# Minibinder mutations against an archaeal tRNA methyltransferase

A loop tyrosine, with a lysine beside it and a short helix nearby, marks this site on the archaeal tRNA (pseudouridine(54)-N(1))-methyltransferase. The starting binder had 64 residues and three helices.

Target sequence: MRAFLVIGHKFKGEINLNDLPGSGRIDVIARCINAAIFLSHNIRRDVLFFAYFPQINARLRIDSSQVKYLNPDERSTAALIRNAILKLGESEIKSSPGFYIKRASFEEVLNEIAEIGNVYYLREDGKDIRELEFPANASFVLSDSVNMSEDEEKLVDKYADDIVTVGPKIILASHAISIVHNELDRRFP

Starting binder: HSEEARELLSLRQQLEAMQDAHGEGGALDDDDNDEYVEILEELLEKADENPGGWDLLEELDEQQ

This is the structural model for those sequences.
């Protein structure tokens, strides 16, 4: 099981399917979902994708073993995200197959991913991913295009078993997810 | 049973046919993508509006 937690800092809860970048950069989250879940003409069935939206205290959980109607494009992905957000409440709701939404704190979401496996915080100054041992069950935390705040980092550091870099360049969050997958696929084929 | 249930099942079949034509996880071109998203939004709305709509879709998934 591989879990990914991405923080969507700019998202305020509204999605215009004709302007995803103008929808609090939900396009970044949609690309991360696609990178986490899709292969070429195939889908990974061992992924739990988490998005946390601090401006609305929302946690989206996507179970790749259950997803339906999801395609590897930003608009179909954003349509399912919007459907989930419209159902946001204090209790978890299954908004569509594999999509689960609830109000939560950032620490509650960090607890959820820590129960799945060891927690790795992706950061440029971390240990090289090629030099670390990984368990079969692992959770990865990364930010969107906005850096984590000091308070967010303190919480992540409380849960992180290690700080990991995927490479020497600053790259898109979705590309970092693909590099993590490639490293783990080589170890657990 | 109801006209709404038949419509919901028809929307599901259309989405599944489009996905099958491109393989699971295959990308659609822009025109097919626009059509897919339109049908998807209609399915989501009707599944929410019809009592038991999501339960019906889940029952059919379990039969597959």
């Amino acid at each position: 099981m591989r879990a990914f937690l991405v923080i969507g800092h700019k998202f305020k809860g509204e999605i215009n399917l004709n302007d995803l970048p103008g929808s609090g950069r939900i396009d970044v989250i949609a690309r991360c979902i696609n990178a986490a879940i899709f292969l070429s003409h195939n889908i990974r069935r061992d992924v739990l994708f988490f998005a946390y939206f601090p401006q609305i205290n929302a946690r989206l959980r996507i179970d790749s073993s259950q997803v339906k109607y999801l395609n590897p494009d930003e608009r179909s992905t954003a349509a399912l995200i919007r459907n989930a957000i419209l159902k946001l409440g204090e209790s978890e709701i299954k908004s569509s197959p594999g999509f689960y939404i609830k109000r939560a704190s950032f620490e509650e979401v960090l607890n959820e991913i820590a129960e799945i496996g060891n927690v790795y915080y992706l950061r440029e100054d971390g240990k090289d991913i090629r030099e670390l041992e990984f368990p079969a069950n692992a959770s990865f935390v990364l930010s969107d295009s906005v850096n984590m705040s000091e308070d967010e980092e303190k919480l992540v550091d409380k849960y992180a078993d290690d700080i990991v870099t995927v490479g020497p360049k600053i790259i898109l969050a979705s590309h970092a997810i693909s590099i993590v997958h490639n490293e783990l696929d080589r170890r657990f084929p | 049973h109801s006209e709404e249930a038949r419509e919901l099942l028809s929307l599901r079949q259309q989405l599944e046919a489009m996905q099958d034509a491109h393989g699971e996880g295959g990308a659609l071109d822009d025109d097919d993508n626009d059509e897919y998203v339109e049908i998807l939004e209609e399915l989501l709305e009707k599944a929410d509006e019809n009592p038991g709509g999501w339960d019906l879709l889940e029952e059919l998934d379990e039969q597959q």

Every structure and effect described here was computed, not measured. All mutations were in the binder, and each mutant was built on and compared with the current lead, the best design up to that point.

## L15Y/N33F

Binder Leu15 lay against target Tyr69, and Asn33 hydrogen-bonded to target Asp73. The calculation disfavored this mutant, so the starting design stayed. Tyr15 added a hydrogen bond to target Asn71, and Phe33 rested on Arg75 and Ser76. However, the binder shifted and lost backbone hydrogen bonds with target His41 and Asn42, perhaps the price of accommodating two rings.

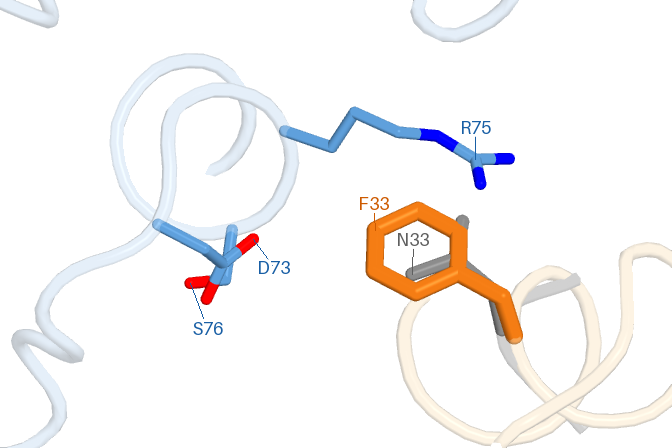
N33F near target Asp73, Arg75 and Ser76, with the old binder laid onto the new pose, the old side chain gray, the new one orange and target residues blue. Each close-up shows one of several predicted models, with close polar atoms joined by dashes; the text goes by what most predictions agree on, which may be fewer bonds.

## R12Q/E16Y/G23R/E35R

Binder Arg12 sat near the like charge of target Lys68, with which Glu16 formed a salt bridge. Gly23 and Glu35 had no stable contacts. The combination was favored and became the current lead. Gln12 hydrogen-bonded to target Tyr69, Tyr16 packed against that ring, and Arg23 made a backbone hydrogen bond with His41, while Arg35 found no partner. Relieving repulsion and covering the tyrosine plausibly outweighed the lost salt bridge.

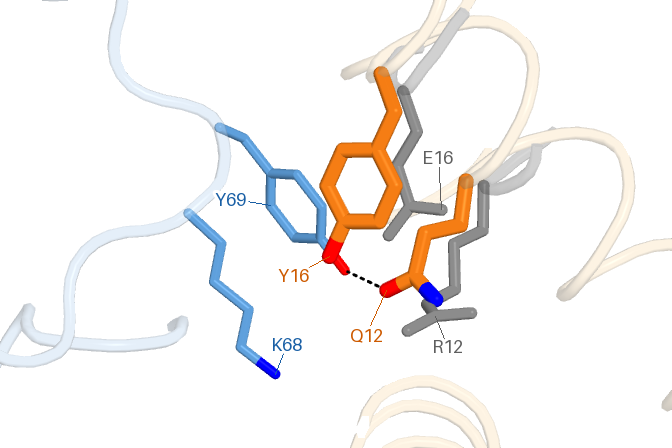
R12Q and E16Y beside target Lys68 and Tyr69.

## L40M/L44D

Both binder leucines touched target Leu80, with Leu40 also reaching Tyr69 and Leu44 reaching Asn83. This pair was strongly disfavored and was dropped. Met40 traded Tyr69 for Ala79, while Asp44 left Leu80 and paired with target Lys87. The salt bridge was probably poor compensation for putting a charge beside a nonpolar patch.

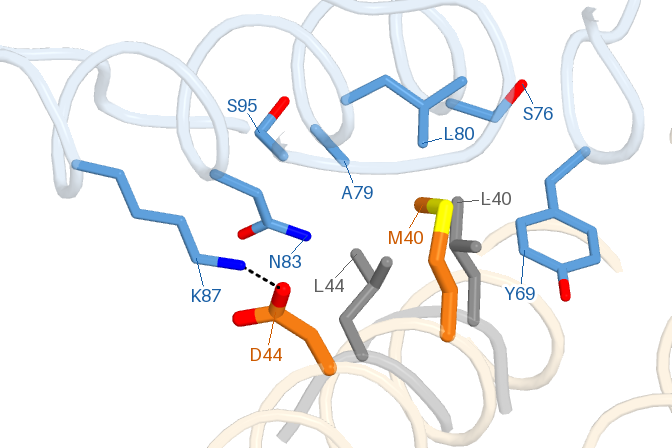
L40M and L44D among target Tyr69, Ala79, Leu80, Asn83 and Lys87.

## E4Y/H22F

Neither Glu4 nor His22 had a lasting target contact in the current lead. The calculation favored the mutant, and both mutations were carried forward. Phe22 settled on target Pro72, whose nonpolar ring is a natural partner for an aromatic side chain. Tyr4 remained out of contact, making Phe22 the likelier contributor, although it was not tested alone.

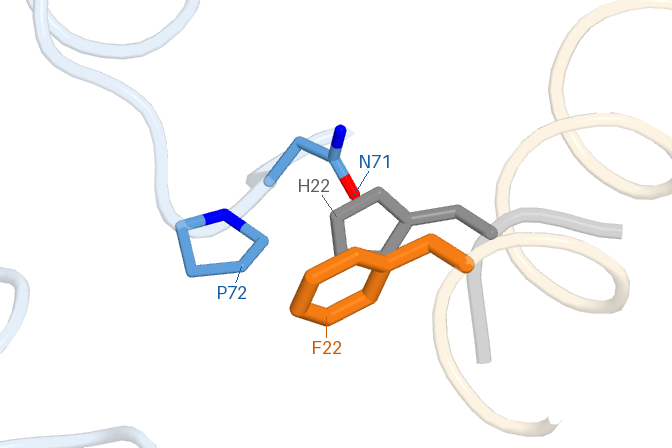
H22F next to target Asn71 and Pro72.

## Y16L/E41A/D48A

Binder Tyr16 covered target Tyr69, Glu41 touched Leu17 and paired with Arg82, and Asp48 paired with Lys87. These mutations were disfavored and set aside. Leu16 only grazed Lys68, and neither alanine could sustain a salt bridge. Losing the aromatic contact, the charge pairs or both could account for the result.

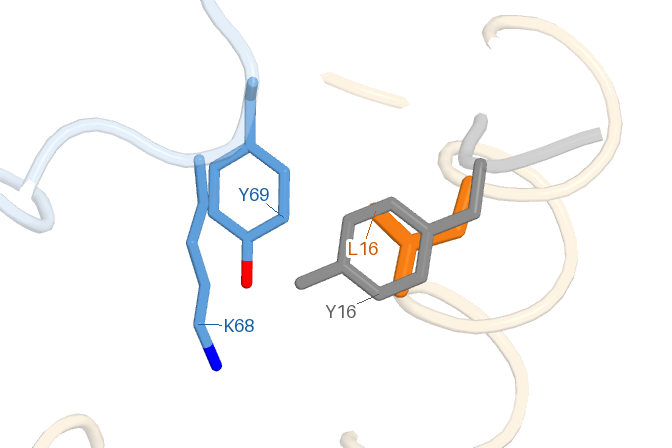
Y16L beside target Lys68 and Tyr69.

## Y16M/L57Y

Target Tyr69 was packed against binder Tyr16 and only brushed by Leu57. The calculation disfavored this pair by a wide margin, leaving the current lead in place. Met16 still touched Tyr69, and Tyr57 hydrogen-bonded to it. Binder Asn33 and Glu41 lost some packing, but the contacts did not explain so large a decline.

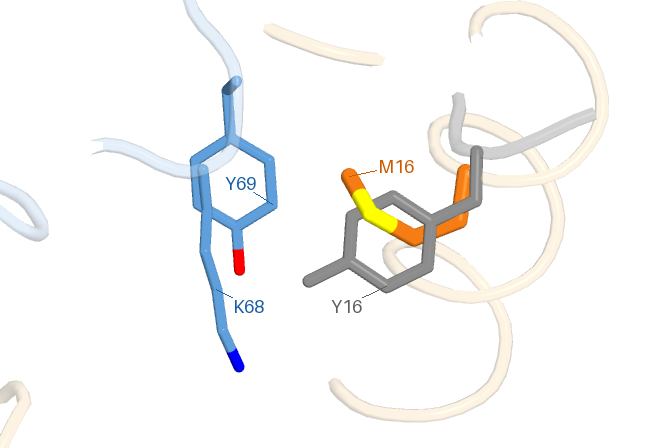
Y16M alongside target Lys68 and Tyr69.

## F22W/D61Q

Binder Phe22 rested on target Pro72, and Asp61 formed a salt bridge with Lys68. The mutant was disfavored and went no further. Trp22 lay on Asn71 instead of Pro72, and Gln61 offered Lys68 only a hydrogen bond. The larger ring may have fitted less well, or the missing charge may have mattered.

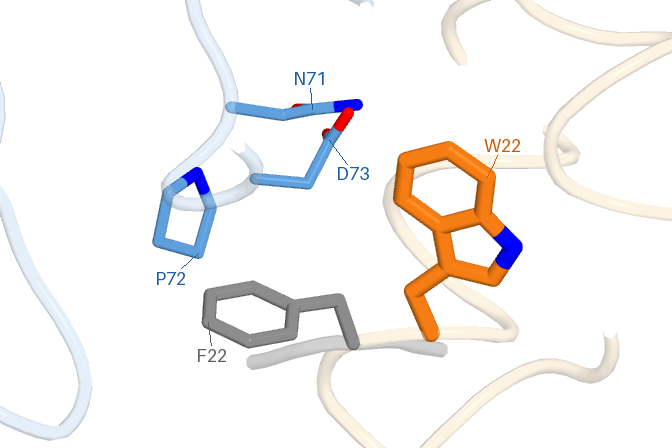
F22W near target Asn71, Pro72 and Asp73.

## F22Y/L28N/D34A

In the current lead, Phe22 contacted target Pro72, Leu28 skimmed Asn71, and Asp34 paired with Arg75. The calculation was essentially indifferent to these mutations, and they were not adopted. Tyr22 preserved the proline contact, Asn28 had no stable partner, and Ala34 hardly reached Arg75. The Asp34 salt bridge therefore seemed dispensable.

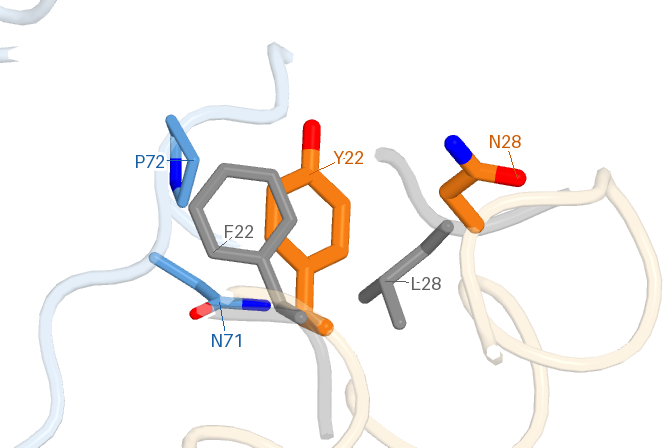
F22Y and L28N near target Asn71 and Pro72.

## N33H/L44K

Binder Asn33 lay against target Asp73, and Leu44 against Leu80 and Asn83. Heavily disfavored, this mutant was discarded. His33 maintained the Asp73 contact, but Lys44 touched only Asn83. As with aspartate, a charged side chain at position 44 had abandoned Leu80, suggesting that this spot preferred nonpolar packing to either charge.

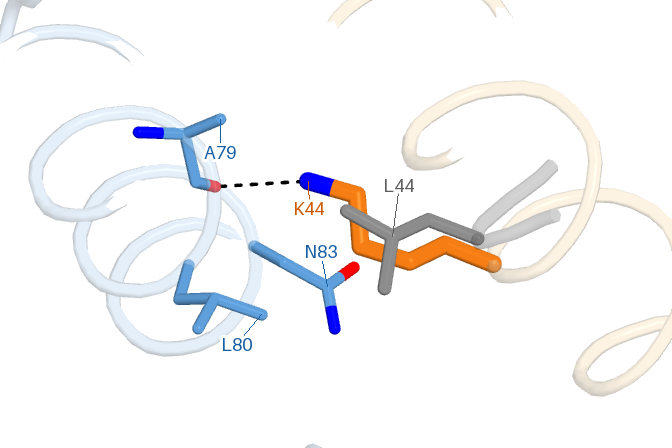
L44K facing target Ala79, Leu80 and Asn83.

## H1M/F22T

Binder His1 had no persistent contact, while Phe22 sat on target Pro72. The calculation favored this mutant, which took over as the current lead. Thr22 retained Pro72 and added a hydrogen bond to Asn71, and neighboring binder Arg23 gained packing on target His41. Met1 stayed out of the interface. Threonine's methyl and hydroxyl groups may have suited this partly polar loop.

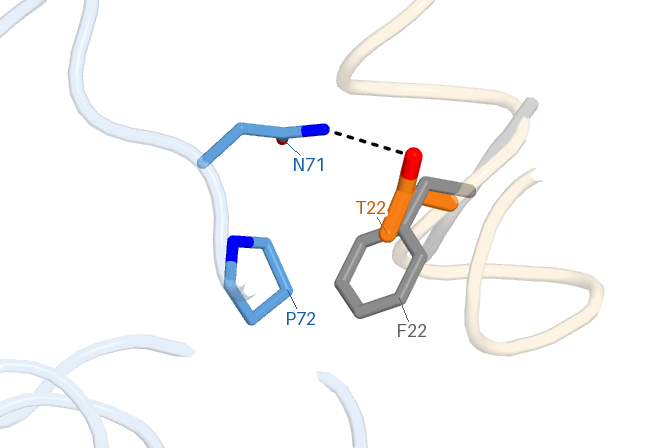
F22T beside target Asn71 and Pro72.

## Y36E/L44I/D48L/L57F

Binder Tyr36 hydrogen-bonded to the backbone of target Tyr69 and lay across Asn71 and Ser76. Leu44 touched Leu80 and Asn83, Asp48 paired with Lys87, and Leu57 grazed Tyr69. The set was sharply disfavored and was not kept. Glu36 hydrogen-bonded to Asn71 but approached the like charge of target Asp73. Ile44 exchanged Leu80 for Ser96, Leu48 could not form the salt bridge, and Phe57 remained marginal. Repulsion and lost packing probably both contributed.

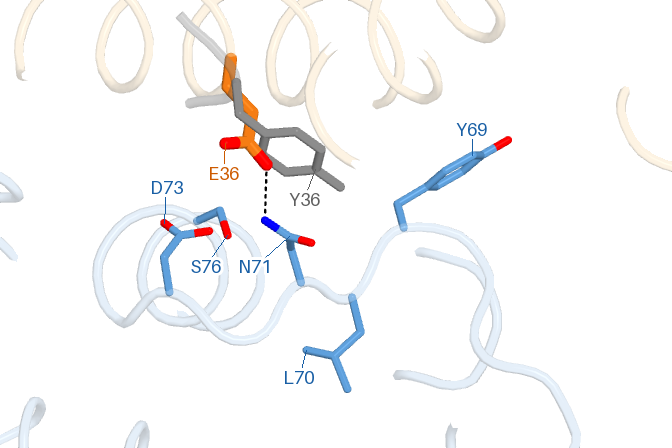
Y36E among target Tyr69, Asn71, Asp73 and Ser76.

## Y16M/R23V/W54S

Binder Tyr16 packed against target Tyr69, Arg23 engaged His41, and Trp54 covered Ser96 and Pro97. The calculation strongly disfavored the mutant, so the current lead stood. Met16 moved to Lys68, Val23 scarcely reached His41, and Ser54 gave up the tryptophan's packing for a hydrogen bond to Lys87. Shrinking three side chains likely left too much target surface uncovered.

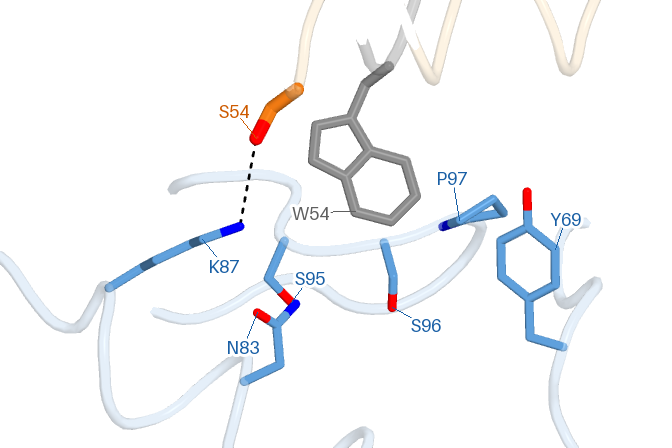
W54S near target Lys87, Ser96 and Pro97.

## T22F/V37A/E49A

Binder Thr22 contacted target Asn71 and Pro72, Val37 lay on Arg75 and Ser76, and Glu49 had no regular partner. This combination was favored and became the current lead. Phe22 now nestled among target Phe38, Ser40, His41, Asn42 and Pro72, and binder Gly26 replaced Arg23 in hydrogen-bonding to His41. Ala37 kept the valine's contacts, while Ala49 made none. Phenylalanine had previously reached only Pro72, so its value apparently depended on context. The smaller residue at 37 may have let the binder settle differently.

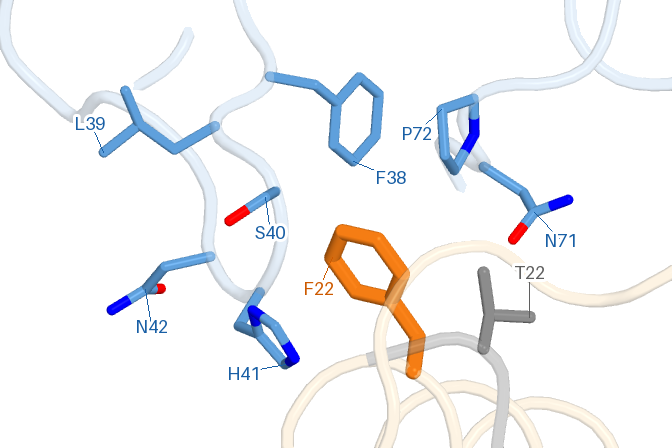
T22F among target Phe38, Ser40, His41, Asn42, Asn71 and Pro72.

## D34E/A37V/L40P/L44D

Binder Asp34 brushed target Arg75, and Ala37 touched Arg75 and Ser76. Leu40 and Leu44 together covered Tyr69, Ser76, Ala79, Leu80 and Asn83. The mutant was severely disfavored and was dropped. No reliable binding arrangement emerged, so new contacts could not be assigned. Proline may have disrupted the binder's second helix, while aspartate again removed a nonpolar side chain facing Leu80.

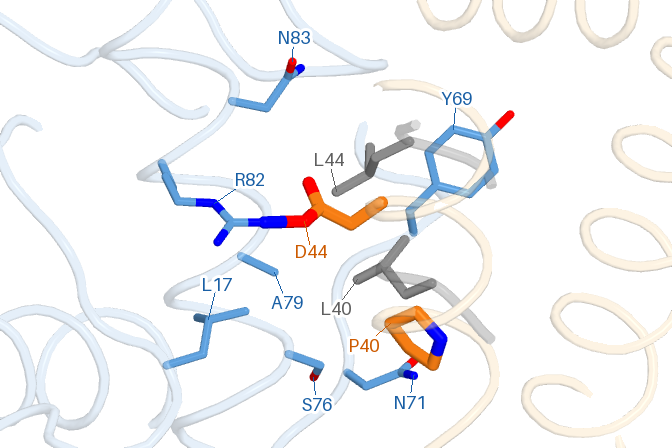
L40P and L44D with target Tyr69, Ser76, Ala79 and Asn83.

## Q12W/F22H/N33Q/A37Q

Binder Gln12 hydrogen-bonded to target Tyr69, and Phe22 filled the niche beside Pro72. Asn33 engaged Asn71 and Asp73, and Ala37 met Arg75 and Ser76. The calculation weighed heavily against these mutations, and none was retained. Trp12 lay on Lys68 and Tyr69, while binder Tyr16 lost its Tyr69 contact. His22 kept only Pro72, and Gln33 hardly reached Asp73. Gln37 added a hydrogen bond to the Ser76 backbone, apparently too little to offset the lost packing.

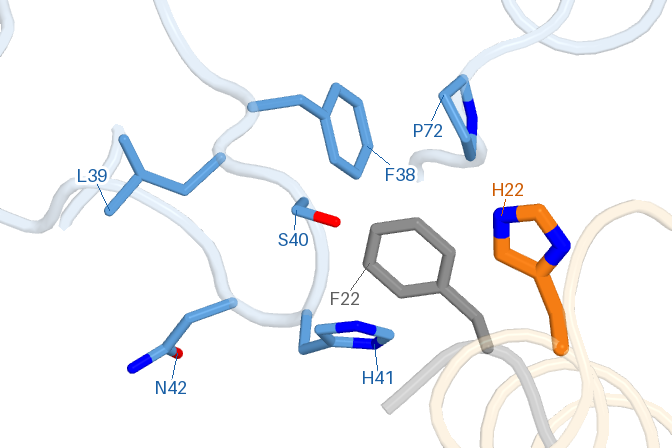
F22H near target Phe38, Ser40, His41, Asn42 and Pro72.

## Q12F/L44W

Binder Gln12 hydrogen-bonded to target Tyr69, and Leu44 fitted against Ala79, Leu80 and Asn83. The pair was strongly disfavored, and the current lead remained. Phe12 touched Tyr69, and Trp44 spread over Tyr69, Leu80, Asn83 and Ser96. Meanwhile, binder Tyr16, Asp48 and Trp54 each lost a contact, suggesting that the added bulk crowded out useful neighbors.

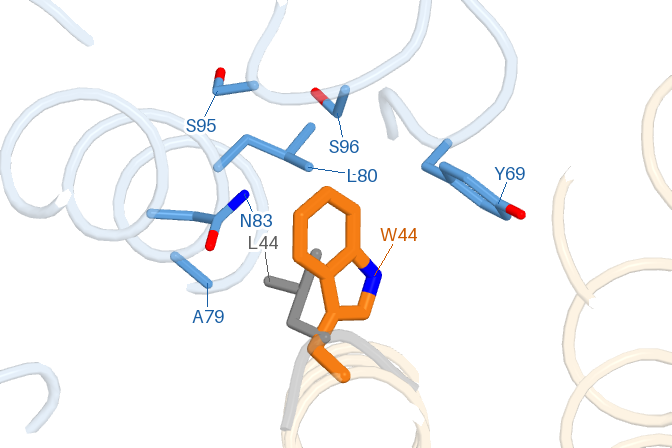
L44W among target Tyr69, Ala79, Leu80, Asn83 and Ser96.

## Q19E/E24D

Binder Gln19 hydrogen-bonded to the backbone of target Lys68, and Glu24 grazed His41. This mutant was neither favored nor disfavored to any real degree, and it was not taken up. Glu19 lost the hydrogen bond, and Asp24 remained peripheral. Binder Tyr36 gained a hydrogen bond to the target Leu70 backbone, which may have compensated.

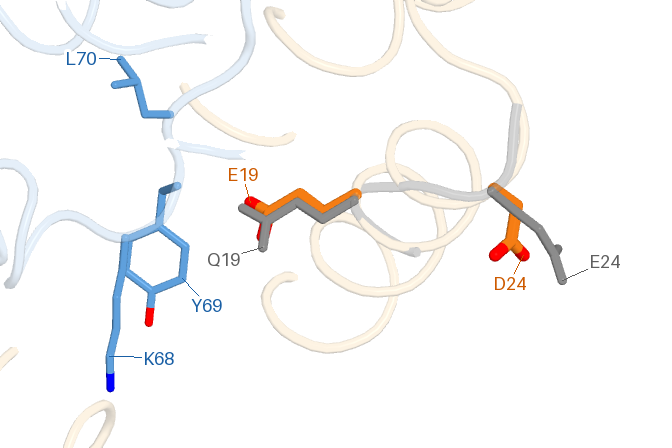
Q19E and E24D with target Lys68, Tyr69 and Leu70.

## Y36T/A37W

Binder Tyr36 linked the target Tyr69 backbone with Asn71 and Ser76, and Ala37 sat against Arg75 and Ser76. The calculation disfavored the mutant markedly, and it was set aside. Thr36 touched only Asn71. Trp37 reached target Leu17 as well, but binder Leu40 lost its Tyr69 contact. Threonine was probably too short to replace tyrosine, and tryptophan may have wedged the helices apart.

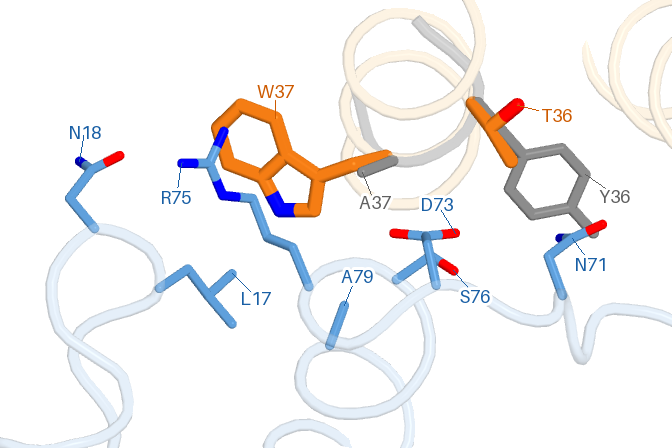
Y36T and A37W near target Leu17, Asn71, Arg75 and Ser76.

## What the predictions favor at this site

The best design overall was the T22F/V37A/E49A mutant, which the calculation favored far above the start and modelled with a confident interface. Its net mutations were H1M/E4Y/R12Q/E16Y/H22F/G23R/E35R/V37A/E49A.

Final binder: MSEYARELLSLQQQLYAMQDAFREGGALDDDDNDRYAEILEELLEKADANPGGWDLLEELDEQQ

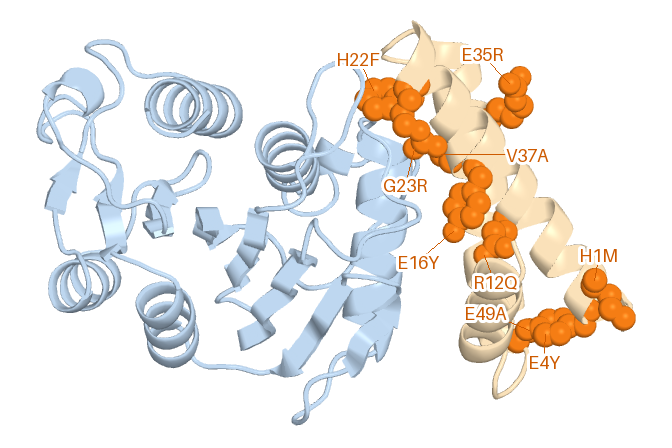
The final complex, with the target pale blue, the binder pale orange and side chains that differ from the start as orange spheres.

Because mutations always came in groups, preferences at single positions remained inferences. The predictions favored surrounding target Tyr69 with binder Tyr16, Leu40, Leu43 and Trp54, the last also covering Ser96 and Pro97. Gln12 supplied a hydrogen bond to that tyrosine, and Tyr36 bonded to its backbone.

Against target Leu80, the predictions favored leucines at binder positions 40 and 44. Every mutant with aspartate, lysine, isoleucine or tryptophan at 44 was strongly disfavored. A small residue suited position 37, facing target Arg75 and Ser76. Position 22 accepted threonine or tyrosine, but phenylalanine made the broadest contact once it reached the target's His41 loop.

At the edges, the best design paired binder Glu41, Asp48 and Asp61 with target Arg75, Lys87 and Lys68, respectively, while Asn33 met Asn71 and Asp73. The predictions argued against like charges near target Lys68 or Asp73, proline in the binder's second helix, shortening Tyr16, Tyr36 or Trp54, and bulky residues at 12, 37 or 44 that gained contacts at their neighbors' expense.